User: What is the starting design, and how does it sit on its target?

Expert: It is a helical minibinder of 63 residues, aimed at subunit IIB of a bacterial PTS sugar transporter.

Target: MKILLICAVGMSTSLIVKKMQEIAPEGIQIKADASSNLNEIIDGYDVVLIGPQIRFRETQIREIAKDKNIAVGLIEPIWYGRLMVKEILEYALDLGKERG

Starting design: SDEEVRENLILYAKDVLAMAERAGLHGYAYIARRAIRLLENKEVSLDTAFDIISGTLEGVQRN

Predicted starting complex, target first:
């Protein structure tokens, strides 16, 4: 399962992804991207997580993902701010299970 | 740990600051800068800092 975390340009996303990868089950790949080329960067992912800083792009991201069998979820701000990486990971894994 | 959460909140506030500055929202930029200073100086609880940062982000996103 491949998980993409899309967020604003910033170092907080790299820390969250690093900690998520440390606790992730084998076979789970987690990457971060802040690129504006959403159509290209989400291809090949099973789950896309939207950071709270770019919540305003949620509709655009869901529209791009709808015909690609990619699950999309918005990260709760409290999870992001409080560094609750286990909760974020569990959310992403649940989304990936539900897309099929 | 509280120290890792503080570090993460500083980074989060810096992201909000950059967004506010790009949008020309100087009031929100001021609030974000103040939150960063309070966190760096350990003059605010982590819960209060989170509330300030999250509220600032909501304000930036509405404008």
């Amino acid at each position: 399962m491949k998980i993409l975390l899309i967020c604003a340009v910033g170092m907080s996303t790299s820390l969250i992804v690093k900690k998520m990868q440390e606790i992730a089950p084998e076979g789970i790949q987690i990457k971060a991207d802040a690129s504006s080329n959403l159509n290209e960067i989400i291809d090949g992912y099973d789950v896309v997580l939207i950071g709270p800083q770019i919540r305003f792009r949620e509709t655009q991201i869901r529209e791009i993902a709808k015909d690609k069998n990619i699950a999309v979820g918005l990260i709760e701000p409290i999870w992001y701010g409080r560094l609750m990486v286990k909760e974020i990971l569990e959310y992403a894994l649940d989304l990936g299970k539900e897309r099929g | 740990s509280d120290e890792e959460v503080r570090e993460n909140l500083i980074l989060y506030a810096k992201d909000v600051l950059a967004m506010a500055e790009r949008a020309g929202l100087h009031g929100y930029a001021y609030i974000a800068r103040r939150a960063i200073r309070l966190l760096e100086n350990k003059e605010v609880s982590l819960d209060t800092a989170f509330d300030i940062i999250s509220g600032t982000l909501e304000g930036v996103q509405r404008n």

The prediction finds no reliable way to seat it on the target. All structures and binding effects here are computed, not measured, and may be mistaken.

User: What does a candidate with E4W and V5W, in the binder's first helix, do?

Expert: It ranks worse than the start. Neither design settles on the target, so contacts cannot explain the drop. The start remains the running best.

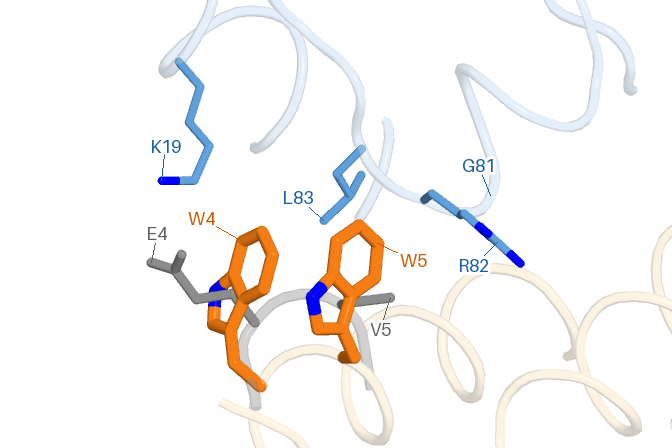
E4W and V5W near target K19, G81, R82 and L83, with old side chains gray, new ones orange and target residues blue. Dashes in these pictures mark polar contacts in a single prediction; the text goes by what most predictions agree on, which may be fewer bonds.

User: And E4D with Y12F, in the same helix?

Expert: Computed binding goes up, making this the running best. A clear pose appears: D4 forms a salt bridge with target K19, and F12 rests against target P52, Q53, Y80 and G81. Losing the hydroxyl may suit that largely nonpolar patch, though neither change is tested alone.

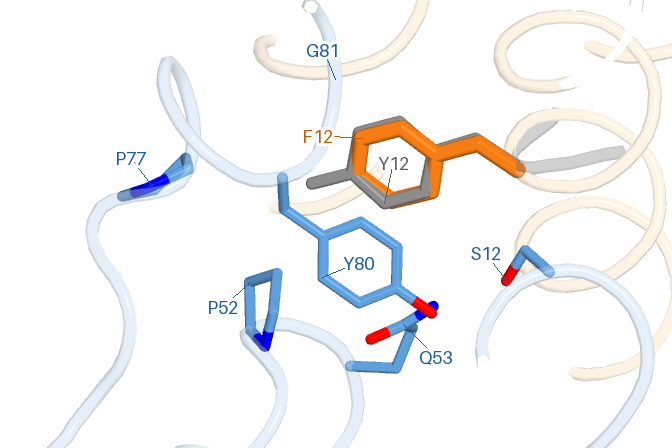
Y12F with target P52, Q53, Y80 and G81.

User: What about D15M?

Expert: It ranks worse. Binder D15 hydrogen-bonds to target S12 and Q53, and with methionine the pose becomes uncertain. The longer side chain may fit poorly there.

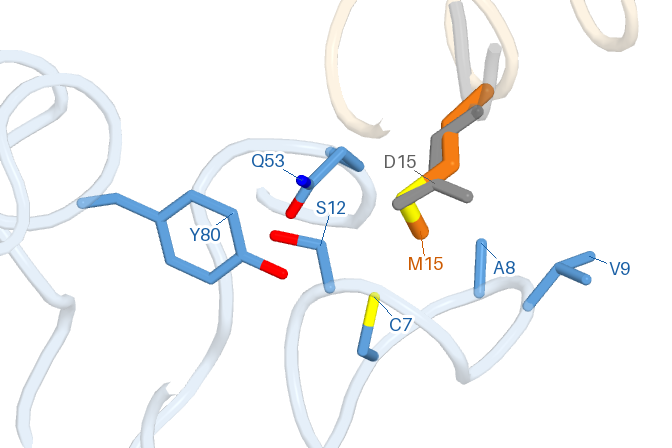
D15M with target S12, Q53 and Y80.

User: Suppose D4E, N8D, D15H and Q61L come together?

Expert: That is expected to be a much weaker binder, with no dependable pose. All four replace polar contacts, including hydrogen bonds from N8 to the backbone of target Y80 and G81, and from Q61, in the third helix, to that of target P52 and Q53. No single change can be blamed.

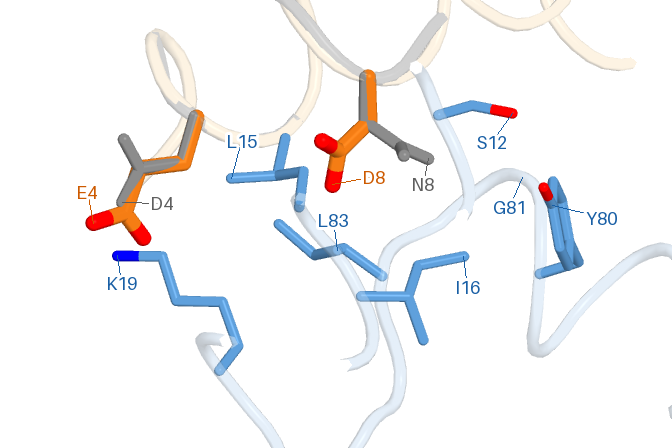
N8D and D4E, overlaid on the earlier pose, with target K19, Y80 and G81.

User: How does L9I fare?

Expert: It is inferior by the score. L9 lies against target G81, and isoleucine leaves the placement unsettled. Branching close to the backbone may suit this helical position less well.

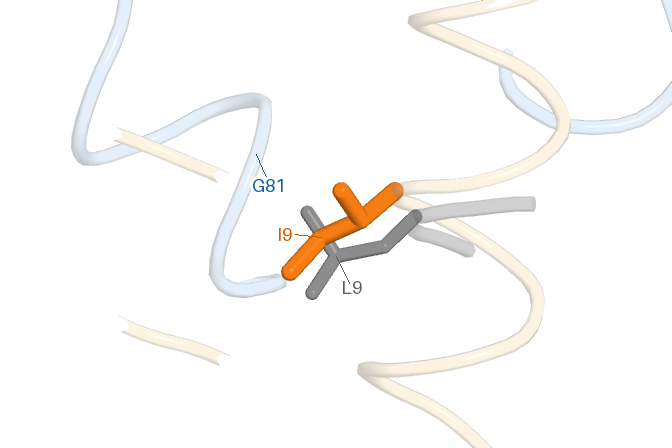
L9I beside target G81.

User: What follows from E7A, F12Q, D47S and Q61N?

Expert: Computed binding goes down sharply, and the pose is in doubt. E7 only grazes target L15, but the other changes remove the F12 ring, remove the charge that pairs D47 with target R82, and shorten Q61. Any of those could matter.

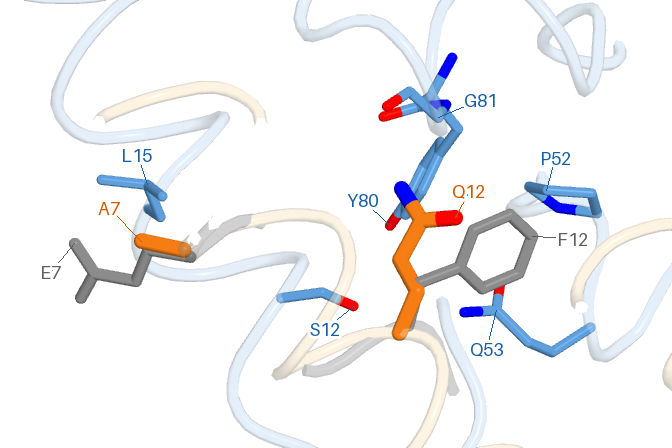
F12Q and E7A with target L15, P52, Q53 and Y80.

User: And V5I, F12Y, L46P and D47E?

Expert: This candidate ranks worse, without a trustworthy pose. V5 and D47 both meet target R82, and F12 regains its hydroxyl. L46 has no lasting target contact, but proline could disturb the third helix. These effects cannot be separated.

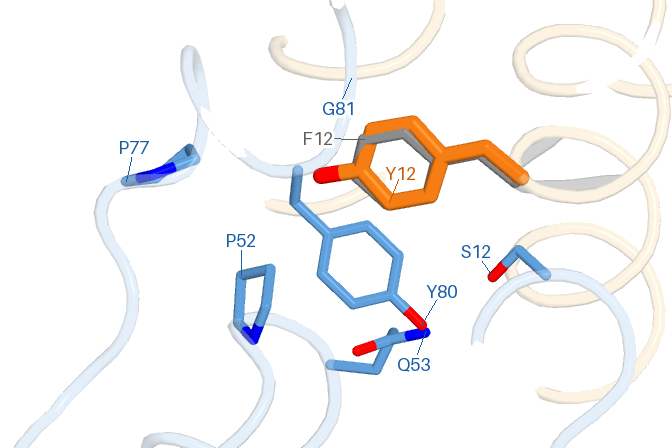
F12Y with target P52, Q53, P77 and Y80.

User: What happens with D15N, Y30N, F50A and S54A?

Expert: Computed binding goes up greatly, and all four enter the running best. N15 trades the aspartate's hydrogen bonds for packing against target M11, while position 30, in the second helix, stays off the interface. F50 covered target P77, I78 and G81, whereas A50 meets target R82. A54 packs against target P77 and I78, where serine only brushed P77.

Binder F12 now reaches target P77, and binder D47 and D51 both engage target R82, although binder L11 and M19 lose some packing. Small side chains may let the third helix sit closer, but the credit belongs to the group.

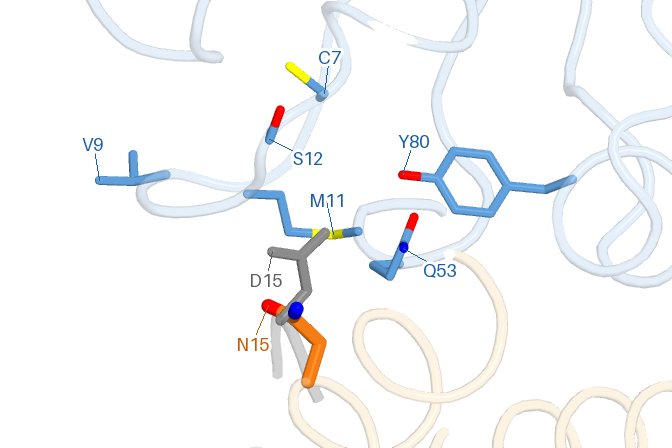
D15N with target M11, S12 and Q53.

User: What about N8T, M19L, D47E and D51L?

Expert: The candidate is far inferior by the score and has no firm placement. Binder M19 hardly touches the target, so likelier causes are replacing N8, with its backbone hydrogen bonds, or altering both acidic partners of target R82.

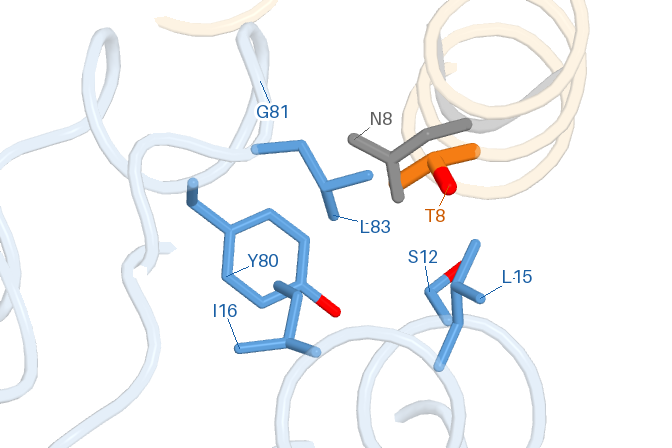
N8T with target Y80, G81 and L83.

User: And F12P, D47E, A50L and D51E?

Expert: It ranks far worse, and no clear pose emerges. Proline removes the F12 ring and probably strains the first helix, while the other changes all enlarge side chains facing target R82.

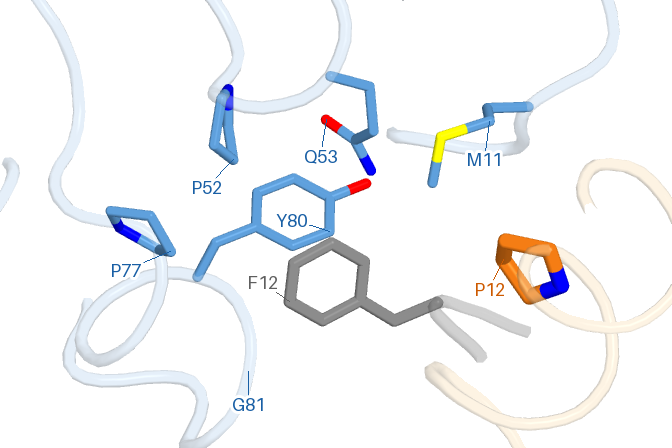
F12P, overlaid on the earlier pose, with target P52, P77 and Y80.

User: What does L9P do alone?

Expert: Computed binding goes down a long way. Position 9 loses its contact with target G81, N8 loses its bonds to the target backbone, and D4 parts from target K19. Some new packing by N8 and A50 does not compensate. Proline lacks a backbone NH and probably distorts this stretch of helix.

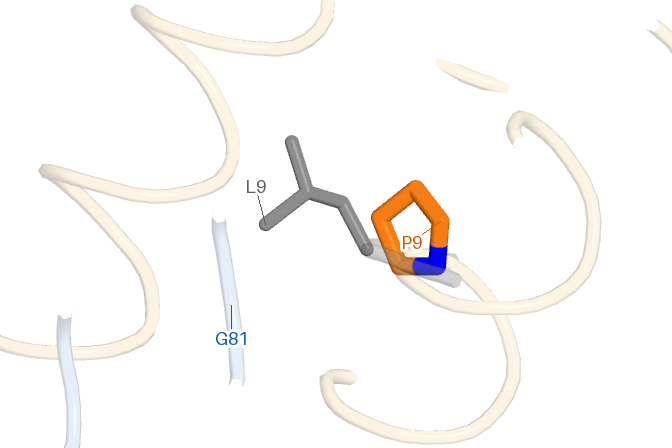
L9P beside target G81.

User: How about A54F?

Expert: A much weaker binder is expected. The ring keeps alanine's contacts with target P77 and I78 and adds G81. However, binder F12 loses target P77, and binder D47 and A50 stop packing against target R82. The bulk seems to displace its neighbors, despite added contacts from binder L11 and M19.

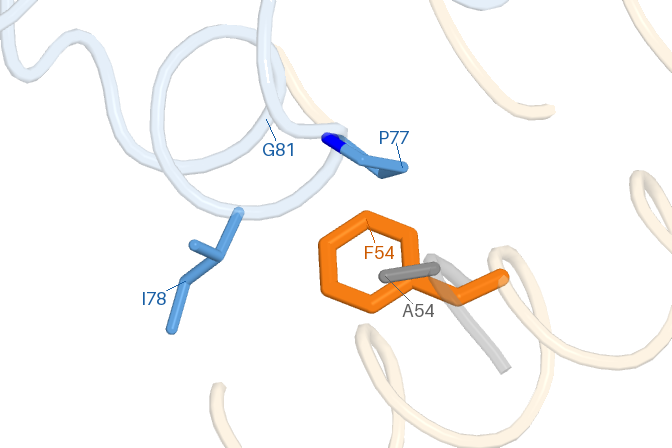
A54F with target P77, I78 and G81.

User: And D47S with E58D?

Expert: The pair ranks worse. S47 only skims target R82, and the salt bridges from both D47 and D51 disappear. Position 58 merely shifts a faint contact from target P77 to R55, so the lost charge pairing is the likelier cause.

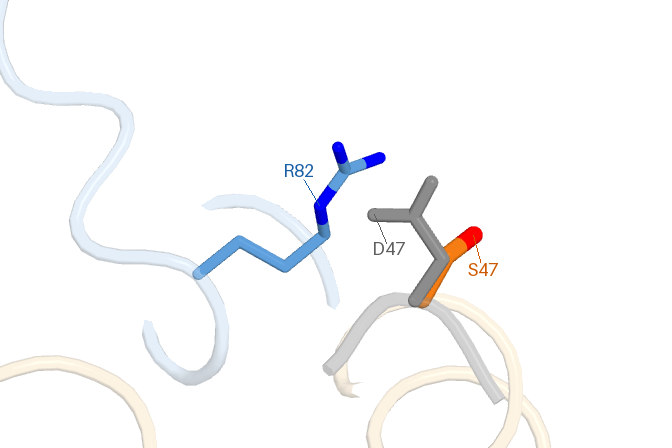
D47S beside target R82.

User: What is the effect of Q61K?

Expert: By the score it is far inferior. Q61 hydrogen-bonds to the backbone of target P52, and with lysine the pose is unreliable. Lysine may miss that geometry, and its positive charge could be unwelcome near target R55.

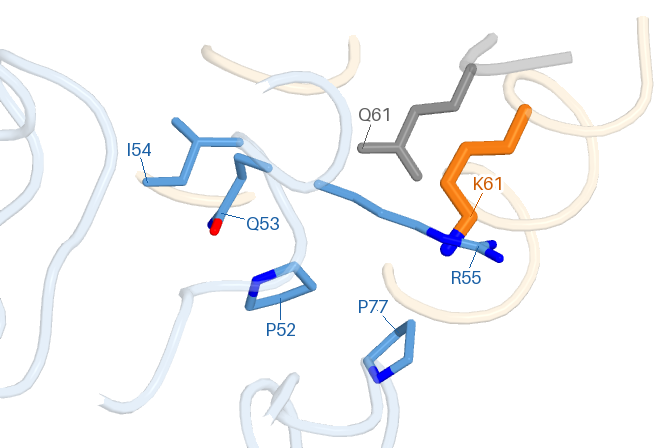
Q61K with target P52, Q53 and R55.

User: What about D51R?

Expert: It is expected to be a stronger binder and becomes the running best. The salt bridge from D51 to target R82 gives way to a light touch on target I78. Binder D47 keeps its own bridge to R82 but loses its packing there. These contacts do not explain the gain.

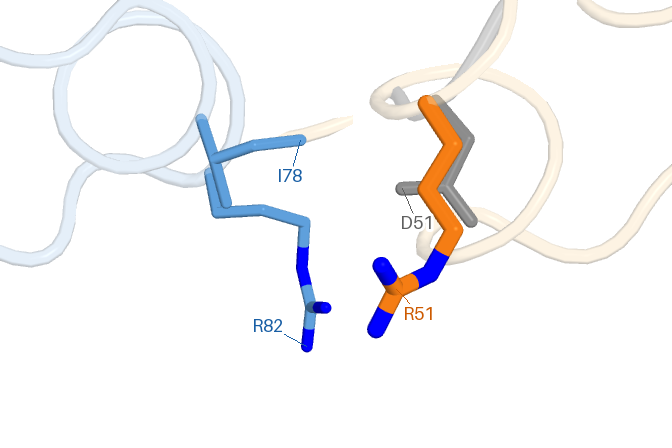
D51R with target I78 and R82.

User: And E58Y?

Expert: It ranks about the same, so E58 stays. The glutamate has no consistent target contact, and tyrosine just reaches target R55, suggesting a position at the edge of the interface.

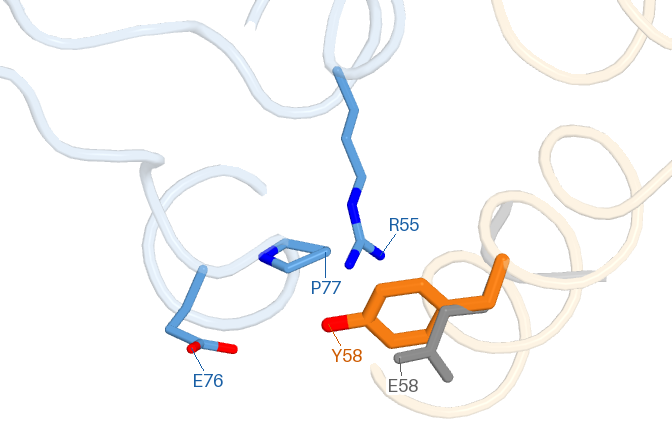
E58Y with target R55, E76 and P77.

User: How do N8D, R51I, A54K and Q61Y fare?

Expert: Computed binding goes down steeply, with no convincing pose. Unlike N8, aspartate cannot donate side-chain hydrogen bonds to backbone carbonyls. Lysine may crowd target P77 and I78, and tyrosine replaces the bonding amide of Q61. R51 had little contact to lose. Each change's share is unknown.

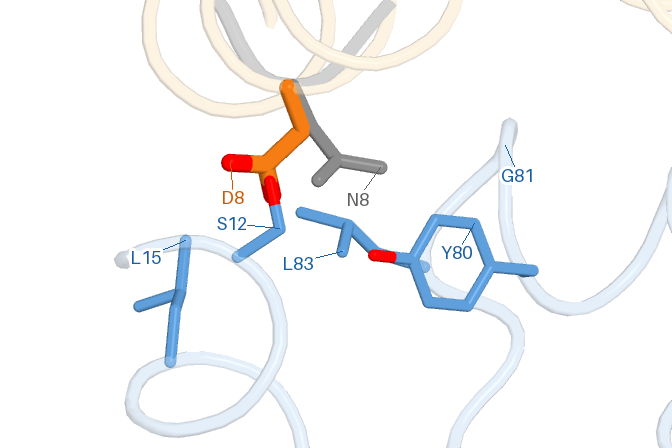
N8D with target S12, Y80, G81 and L83.

User: Which design comes out best overall?

Expert: The one carrying E4D, Y12F, D15N, Y30N, F50A, S54A and D51R. It ranks far better than the start and has a confidently predicted interface.

Final design: SDEDVRENLILFAKNVLAMAERAGLHGYANIARRAIRLLENKEVSLDTAARIIAGTLEGVQRN

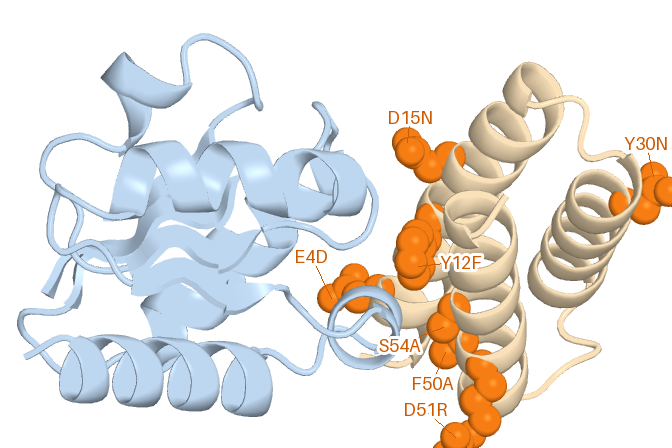
The whole complex, with the target pale blue, the binder pale orange and side chains that differ from the start as orange spheres.

User: So what does this target want from a binder?

Expert: The predictions favor the first and third helices lying against the target's P52 to R55 and P77 to L83 stretches. In the first helix, they favor acidic D4 for target K19, nonpolar V5 against R82 and L83, and L9 against G81. The N8 amide bonds to target S12 and the backbone of Y80 and G81, while the F12 ring covers target Q53, P77, Y80 and G81.

In the third helix, they favor acidic D47 and small A50 at target R82, small A54 against P77 and I78, and nonpolar L57 against P52, Q53 and P77. The Q61 amide bonds to the backbone of target P52. Arginine beats aspartate at binder position 51 for unclear reasons.

On the binder, the predictions argue against proline or isoleucine at 9, methionine at 15, bulk at 54 and lysine at 61. Support for the choices at 4, 8, 12, 47 and 50 is less direct, since those positions only change in groups.